Scientist: The target is an XRE family transcriptional regulator from Kyrpidia.

Target sequence: MTGLTRLEILRRARGWTQTDVSRMIGVSGGLISHIERRVRSSYPKLRRALSELYGVPEESLFDDLGMARLIDAEALRRLAG

Starting antibody Fv, numbered sequentially along each chain: VH: EVQLQESGPSLVKPSQTLSLTCSVTGDSVTKQVRNWIRKFPGNKLEYMGYILPLGGTGYNPSLESRISITRDTSKNQYYLQLNSVTTEDTATYFCARENLEYGIDYWGQGTTLTVSS VL: QAVVTQESALTTSPGETVTLTCRSSTGAVTTSNGPNWVQEKPDHLFTGLIGGTSNRVPGVPARFSGSLIGDKAALTITGAQTEDEAIYFCALDYSGLWVFGGGTKLTVL

Here is the predicted structure of the unmutated complex.
Amino acid sequence: MTGLTRLEILRRARGWTQTDVSRMIGVSGGLISHIERRVRSSYPKLRRALSELYGVPEESLFDDLGMARLIDAEALRRLAG
Amino acid sequence: EVQLQESGPSLVKPSQTLSLTCSVTGDSVTKQVRNWIRKFPGNKLEYMGYILPLGGTGYNPSLESRISITRDTSKNQYYLQLNSVTTEDTATYFCARENLEYGIDYWGQGTTLTVSS
Amino acid sequence: QAVVTQESALTTSPGETVTLTCRSSTGAVTTSNGPNWVQEKPDHLFTGLIGGTSNRVPGVPARFSGSLIGDKAALTITGAQTEDEAIYFCALDYSGLWVFGGGTKLTVL
Repeated sequence: MTGLTRLEILRRARGWTQTDVSRMIGVSGGLISHIERRVRSSYPKLRRALSELYGVPEESLFDDLGMARLIDAEALRRLAG
Repeated sequence: EVQLQESGPSLVKPSQTLSLTCSVTGDSVTKQVRNWIRKFPGNKLEYMGYILPLGGTGYNPSLESRISITRDTSKNQYYLQLNSVTTEDTATYFCARENLEYGIDYWGQGTTLTVSS
Repeated sequence: QAVVTQESALTTSPGETVTLTCRSSTGAVTTSNGPNWVQEKPDHLFTGLIGGTSNRVPGVPARFSGSLIGDKAALTITGAQTEDEAIYFCALDYSGLWVFGGGTKLTVL
């Protein structure tokens, strides 16, 4: 696990726990943790559900392999500033 | 004790609209993905489409011009509408729950629709 | 236009281990396809068994397990029982839409 994912940042910005997200879409908190930490890839429907939840495009959250995107260096510098 | 029950007509004429209801008990219709699946004579299963916990839908491209999936959270029900039916739509229709982690887990008993003039 | 292929029929005996497979026409089956296994018994009695490759639906007996074997998804029944006689469907996820295989009729003699 190397760095912060966009999913984790968006979740924390809403004041939500991983358990809150898991309840909203009907999965375990462990799955949310694994996806956010890039332990496993996400399924197409799960990506759509998370895109809906956060109100952002799937492509902003996940790469072509279904892994959660990290905050790039530019985004990280803006958040640190 | 999660239960799903399909209801609707058993016979519809060609060109009409099929409307089916899935009544959900034992959990909330918004908690999980809700699917419609049909089984044709000859035992072929076809996935028709879904509605996500927050209401987003997706449809099989072969049906996309004719299908609509909606829900009513106050009644704990979700619905299938299939327009312009033909005899090729004769099948047993199932509603089914999908957990985004464990896949398709609970199925209704199915309701058989015949499309015939 | 993916095609999902399963054995049409398999025969086993009580106590034996049997493995059913599920192949994709588009290439190797991966965890991204979320392999899903369902059982159909007479009168349209469908029960989910396995989703997400290997995750057992709560309440499903431990003798059912899911995995990837080579390029295929697999359902293994370790110690088959006579009540396991059924049709087993696999489903693979393509862009959020399930494609079902043709089903495997398992006979337990």

All structures and binding effects here are computed predictions, not measurements.

True or false: VH K31S with VL W98D would boost predicted affinity.

Colleague: True, it goes up, and this variant becomes the running best. VH 31 only grazes target I25 and G26 either way. In CDR-L3, VL D98 forms a salt bridge with target K45, which tryptophan merely brushed. That may help, though the swaps come together.

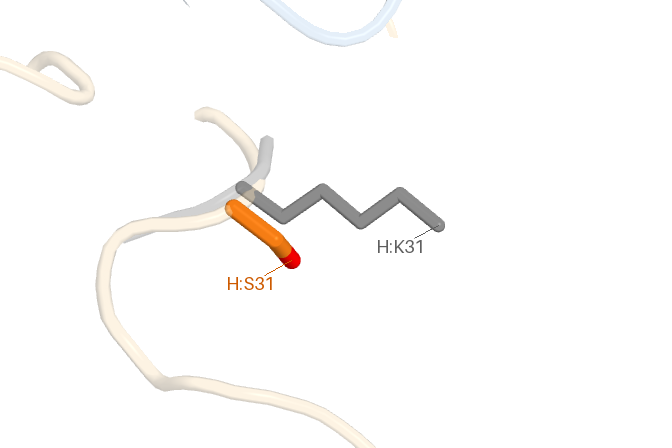
VH K31S, with no target residue near enough to draw; close-ups show old side chains gray, new ones orange and target residues blue. Each close-up shows one of several predicted models, with close polar atoms joined by dashes; the discussion ignores those that don't recur across predictions.

Scientist: Say we add VH G55T and VL G34R. Predicted gain, loss or no real change?

Colleague: No real change. VH 55 keeps its backbone hydrogen bond to target E52. VL R34 packs against target Y43 but brings positive charge near K45, effects that may cancel.

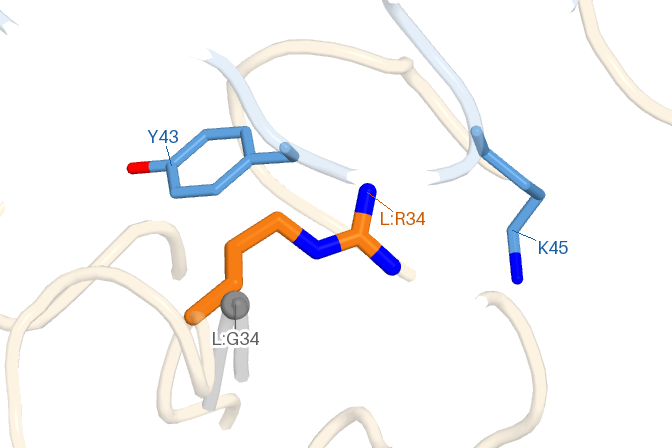
VL G34R with target Y43 and K45.

Scientist: Is VH S31V/E98A predicted to bind worse than the running best?

Colleague: Yes, far worse. VH V31 gains packing on target G26, but alanine in CDR-H3 gives up VH E98's packing and salt bridge with target K45. Losing that charge partner is the likelier cause.

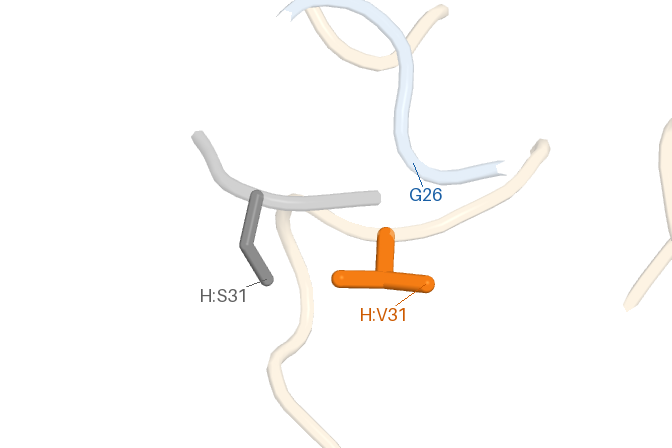
VH S31V with target G26.

Scientist: True or false: VH L52I would raise predicted affinity.

Colleague: False, it falls sharply. This CDR-H2 leucine lies against target R48, A49 and E52, whereas isoleucine keeps only E52. Branching nearer the backbone probably fits this helix face poorly.

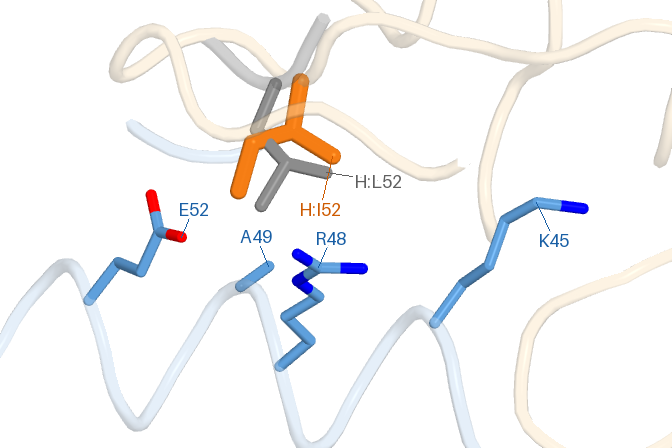
VH L52I with target K45, R48, A49 and E52.

Scientist: Suppose we make VH T57R/E98D. How does modelled binding respond?

Colleague: No real change. VH 57 loses its backbone hydrogen bond to target R48, while VH D98 retains the packing and salt bridge with target K45. Either acid seems to serve.

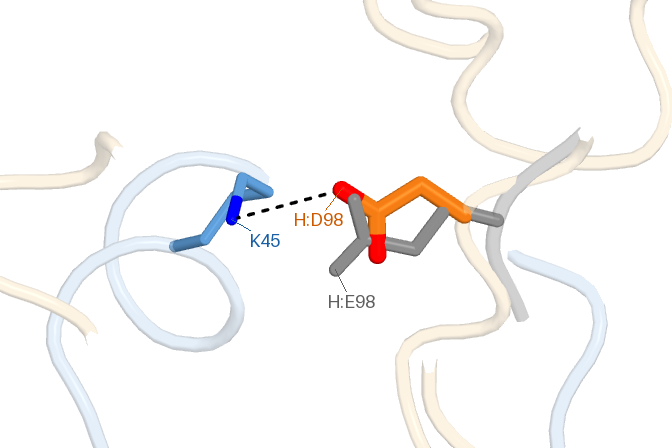
VH E98D with target K45.

Scientist: Would VH L100V/E101V be a worse binder in the predictions?

Colleague: Yes, far worse, with no reliable pose. In the running best, VH L100 nestles against target K45 and L46, and VH E101 packs on target V27 and L31 while hydrogen-bonding to S28. Valines are shorter and lack polar side chains, but neither swap can be singled out.

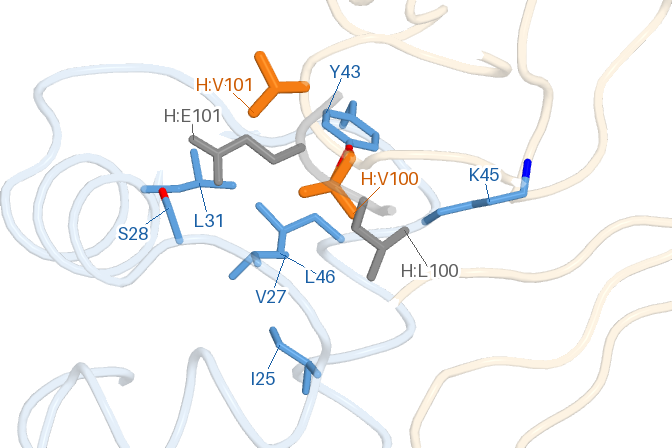
VH L100V/E101V with target I25, V27, S28, L31, Y43, K45 and L46.

Scientist: True or false: VH P53I with VL D98W would improve computed affinity.

Colleague: False, it goes down. VH I53 rests on target I25 as proline does, while the returning VL tryptophan forfeits the salt bridge to target K45. Either swap could contribute.

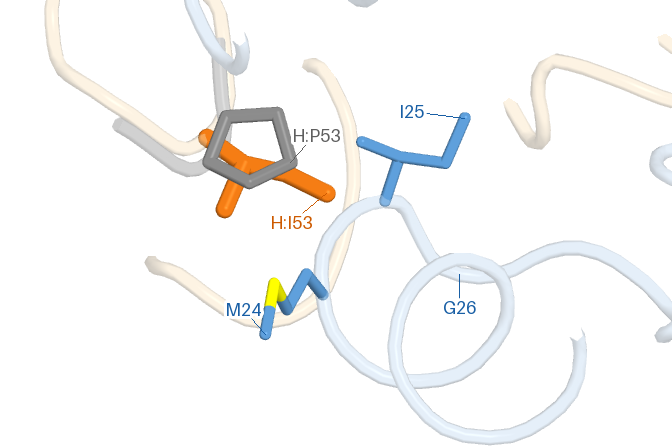
VH P53I with target M24, I25 and G26.

Scientist: Say we introduce VH Y50F and VL D98N. Predicted gain, loss or neither?

Colleague: Neither. VH F50 trades a hydrogen bond to target R48 for packing and stays against K45. VL N98 loses the salt bridge, so that bridge looks dispensable here. Perhaps being smaller and more polar than tryptophan matters more.

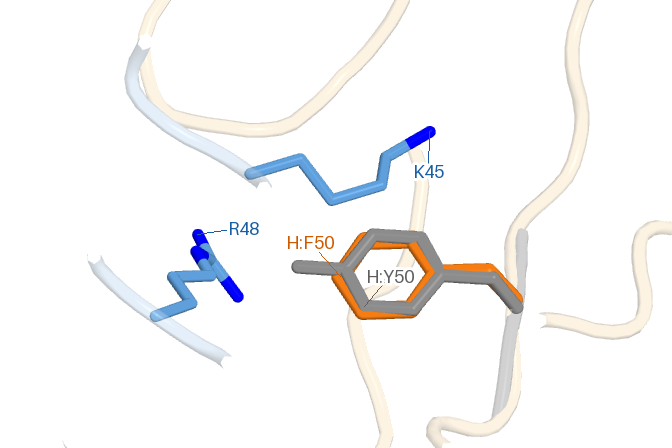
VH Y50F with target K45 and R48.

Scientist: Is VH P53Q with VL T31E expected to bind worse than the running best?

Colleague: No, better, and both swaps carry forward. VH Q53 keeps the packing on target I25 and hydrogen-bonds to its backbone, which proline's side chain cannot do. In CDR-L1, VL 31 goes from skimming target S41 and Y43 to a salt bridge with R40. Both plausibly help.

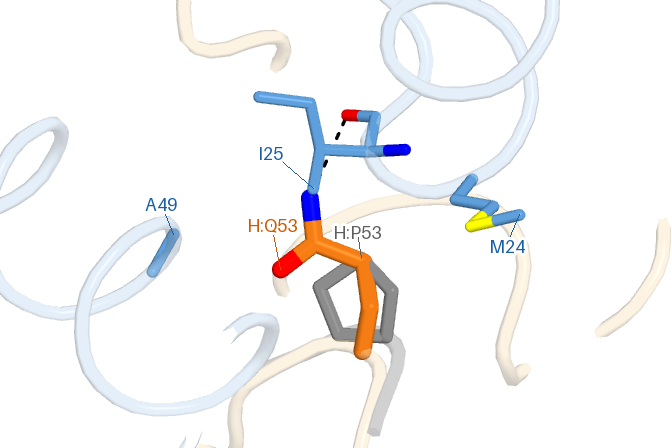
VH P53Q with target M24, I25 and A49.

Scientist: True or false: VL G52M would boost predicted affinity.

Colleague: True, and this becomes the running best. The CDR-L2 glycine offers only a backbone hydrogen bond to target R40. Methionine keeps it and packs against target L31, R40 and Y43, so its flexible, nonpolar side chain probably fills unused space.

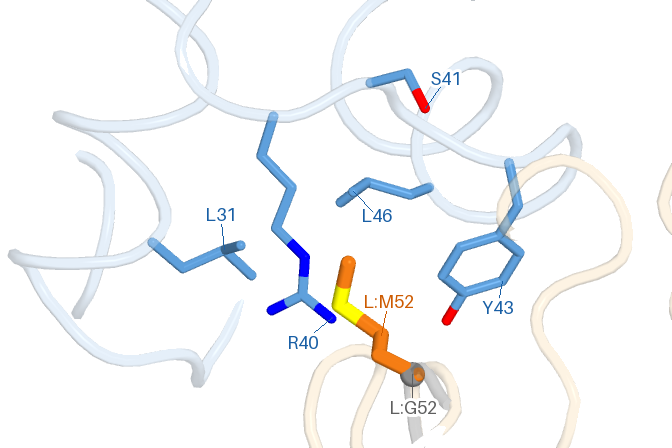
VL G52M with target L31, R40, S41, Y43 and L46.

Scientist: Say we engineer in VH L100F and VL M52V. What happens to predicted binding?

Colleague: A large loss. VH F100 touches more of the target, adding V27 and A49, but loses the backbone hydrogen bond to Y43. VL V52 hardly reaches target R40 and Y43, and VL E31's salt bridge disappears. Shortening the methionine probably contributes.

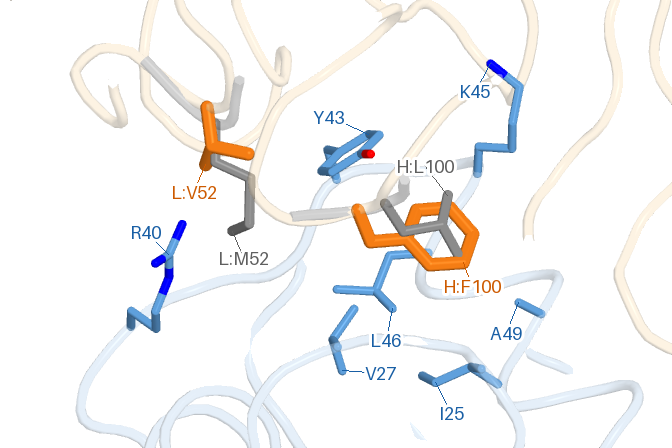
VH L100F and VL M52V with target I25, V27, R40, Y43, K45, L46 and A49.

Scientist: Does VH L100F with VL S95R bind worse than the running best, as modelled?

Colleague: Yes, worse. VL 95 only grazes target P44 either way. VH F100 again packs broadly, but VL M52 loses its hydrogen bond to target R40 and its packing on Y43. The ring may crowd its neighbours.

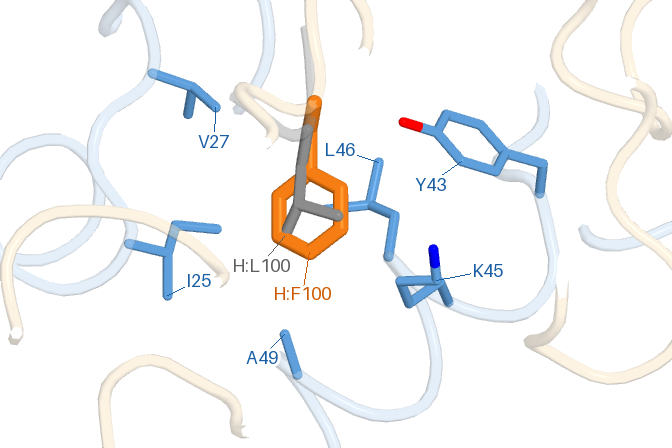
VH L100F with target I25, V27, Y43, K45, L46 and A49.

Scientist: True or false: VL D93E/S95D would increase predicted affinity.

Colleague: False, it drops. VL E93 keeps aspartate's packing on target Y43 and P44 and its hydrogen bond to K45's backbone, and adds packing on K45. VL D95 gains a backbone hydrogen bond to target R48. These contacts don't explain the loss.

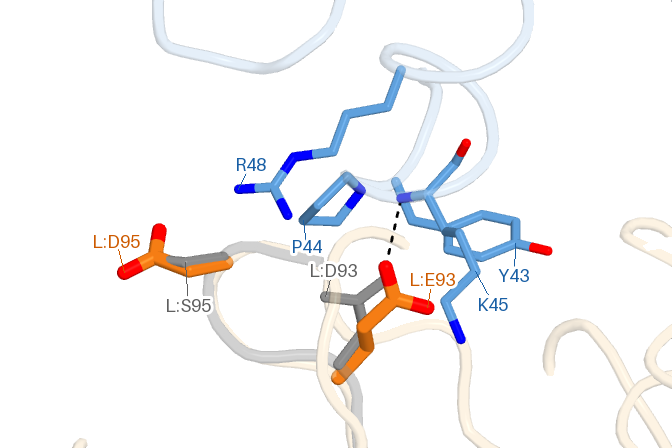
VL D93E/S95D with target Y43, P44, K45 and R48.

Scientist: Suppose we make VH E101L and VL D93V. Computed gain, loss or no real change?

Colleague: A large loss, and no dependable pose emerges. Nonpolar side chains cannot reproduce the acids' hydrogen bonds, VH E101's to target S28 and VL D93's to the backbone of target K45. One or both probably anchor the complex.

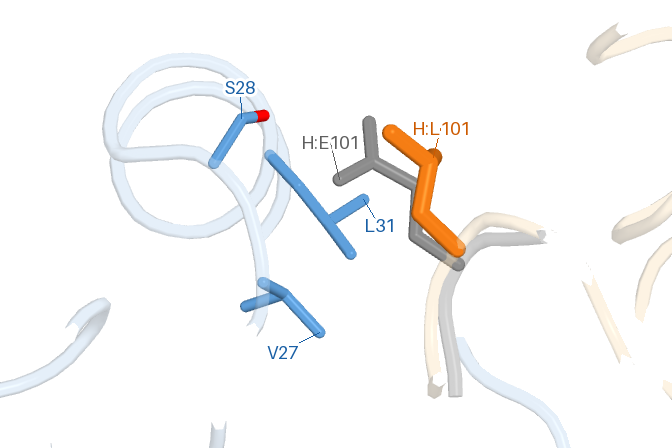
VH E101L, laid onto the earlier design's pose, with target V27, S28 and L31.

Scientist: Is VH L100V alone predicted to bind worse than the running best?

Colleague: Yes, far worse. Valine keeps the backbone hydrogen bond to target Y43 and the packing on K45 and L46, so its contacts hardly explain this. It may fill the site less snugly. This swap could also account for the earlier double-valine result.

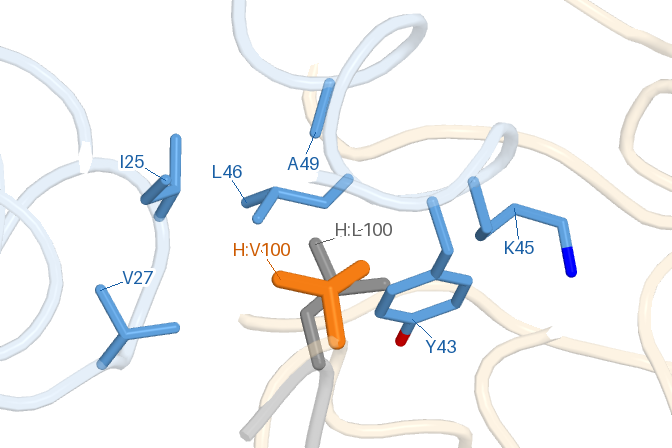
VH L100V with target I25, V27, Y43, K45, L46 and A49.

Scientist: True or false: VH L54M with VL G96R would lift modelled affinity.

Colleague: False, it stays level. VH M54 still packs on target E52 and L53 but loses a backbone hydrogen bond. VL R96 gains packing and a salt bridge to target E58, yet sits near positively charged R48, which may offset the benefit.

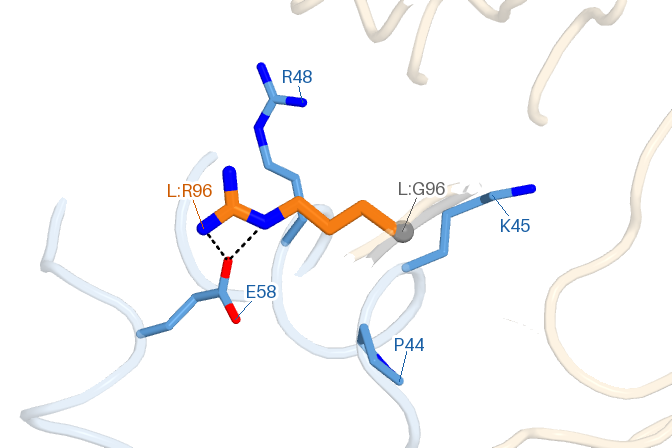
VL G96R with target P44, K45, R48 and E58.

Scientist: Say we try VH L54V/L100V. Which way does predicted binding move?

Colleague: Sharply down. VH V54 loses target L53 and the backbone hydrogen bond to E52, while VH V100 shifts its packing from target K45 toward V27 and Y43. VH L100V is so costly alone that L54V's share is unclear.

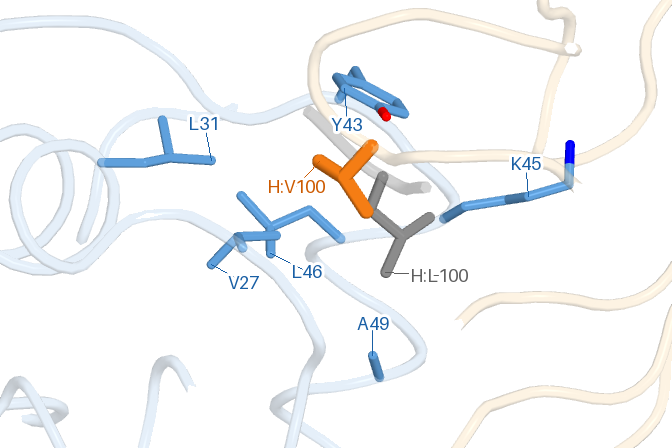
VH L100V with target V27, L31, Y43, K45, L46 and A49.

Scientist: Would VH S31K leave a worse binder, according to the predictions?

Colleague: No, it binds about the same, so serine stays. Lysine only skims target R23, I25 and G26, much as serine skims the latter two. This suggests that VL W98D drove the first variant's gain.

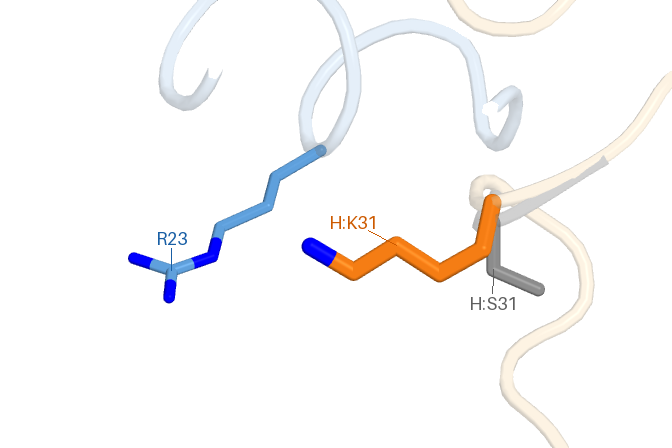
VH S31K with target R23.

Scientist: Which design is best overall?

Colleague: The one carrying VH K31S/P53Q and VL T31E/G52M/W98D. It is predicted to bind far better than the start, with a confidently modelled interface.

Final sequence: VH: EVQLQESGPSLVKPSQTLSLTCSVTGDSVTSQVRNWIRKFPGNKLEYMGYILQLGGTGYNPSLESRISITRDTSKNQYYLQLNSVTTEDTATYFCARENLEYGIDYWGQGTTLTVSS VL: QAVVTQESALTTSPGETVTLTCRSSTGAVTESNGPNWVQEKPDHLFTGLIGMTSNRVPGVPARFSGSLIGDKAALTITGAQTEDEAIYFCALDYSGLDVFGGGTKLTVL

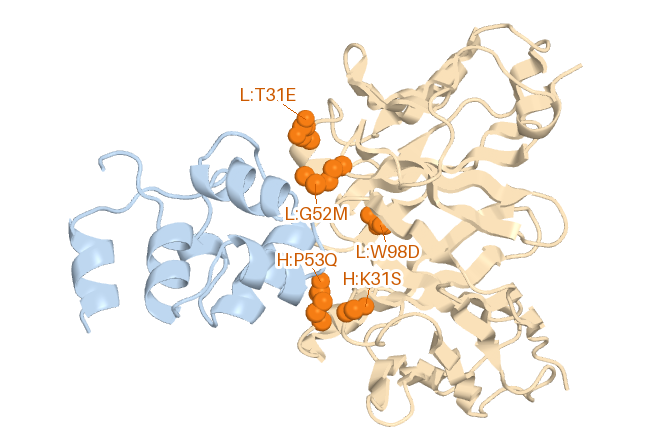
The final complex, with the target pale blue, the binder pale orange and side chains that differ from the start as orange spheres.

Scientist: What does this target want from a binder?

Colleague: Around target K45, the predictions favor an acid at VH 98, aspartate at VL 93, and aspartate or asparagine over tryptophan at VL 98. They favor leucine at VH 52 and VH 100 against the K45 to E52 helix, and methionine at VL 52 against target L31, R40 and Y43. They also favor keeping VH E101 for target S28, and adding VH Q53 for target I25 together with VL E31 for target R40.

They argue against isoleucine at VH 52, valine and probably phenylalanine at VH 100, and nonpolar replacements for VH E98, VH E101 or VL D93, though those last swaps always come paired with another. Variants placing arginine beside target K45 or R48 show no predicted gain, and more contacts do not guarantee a better fit.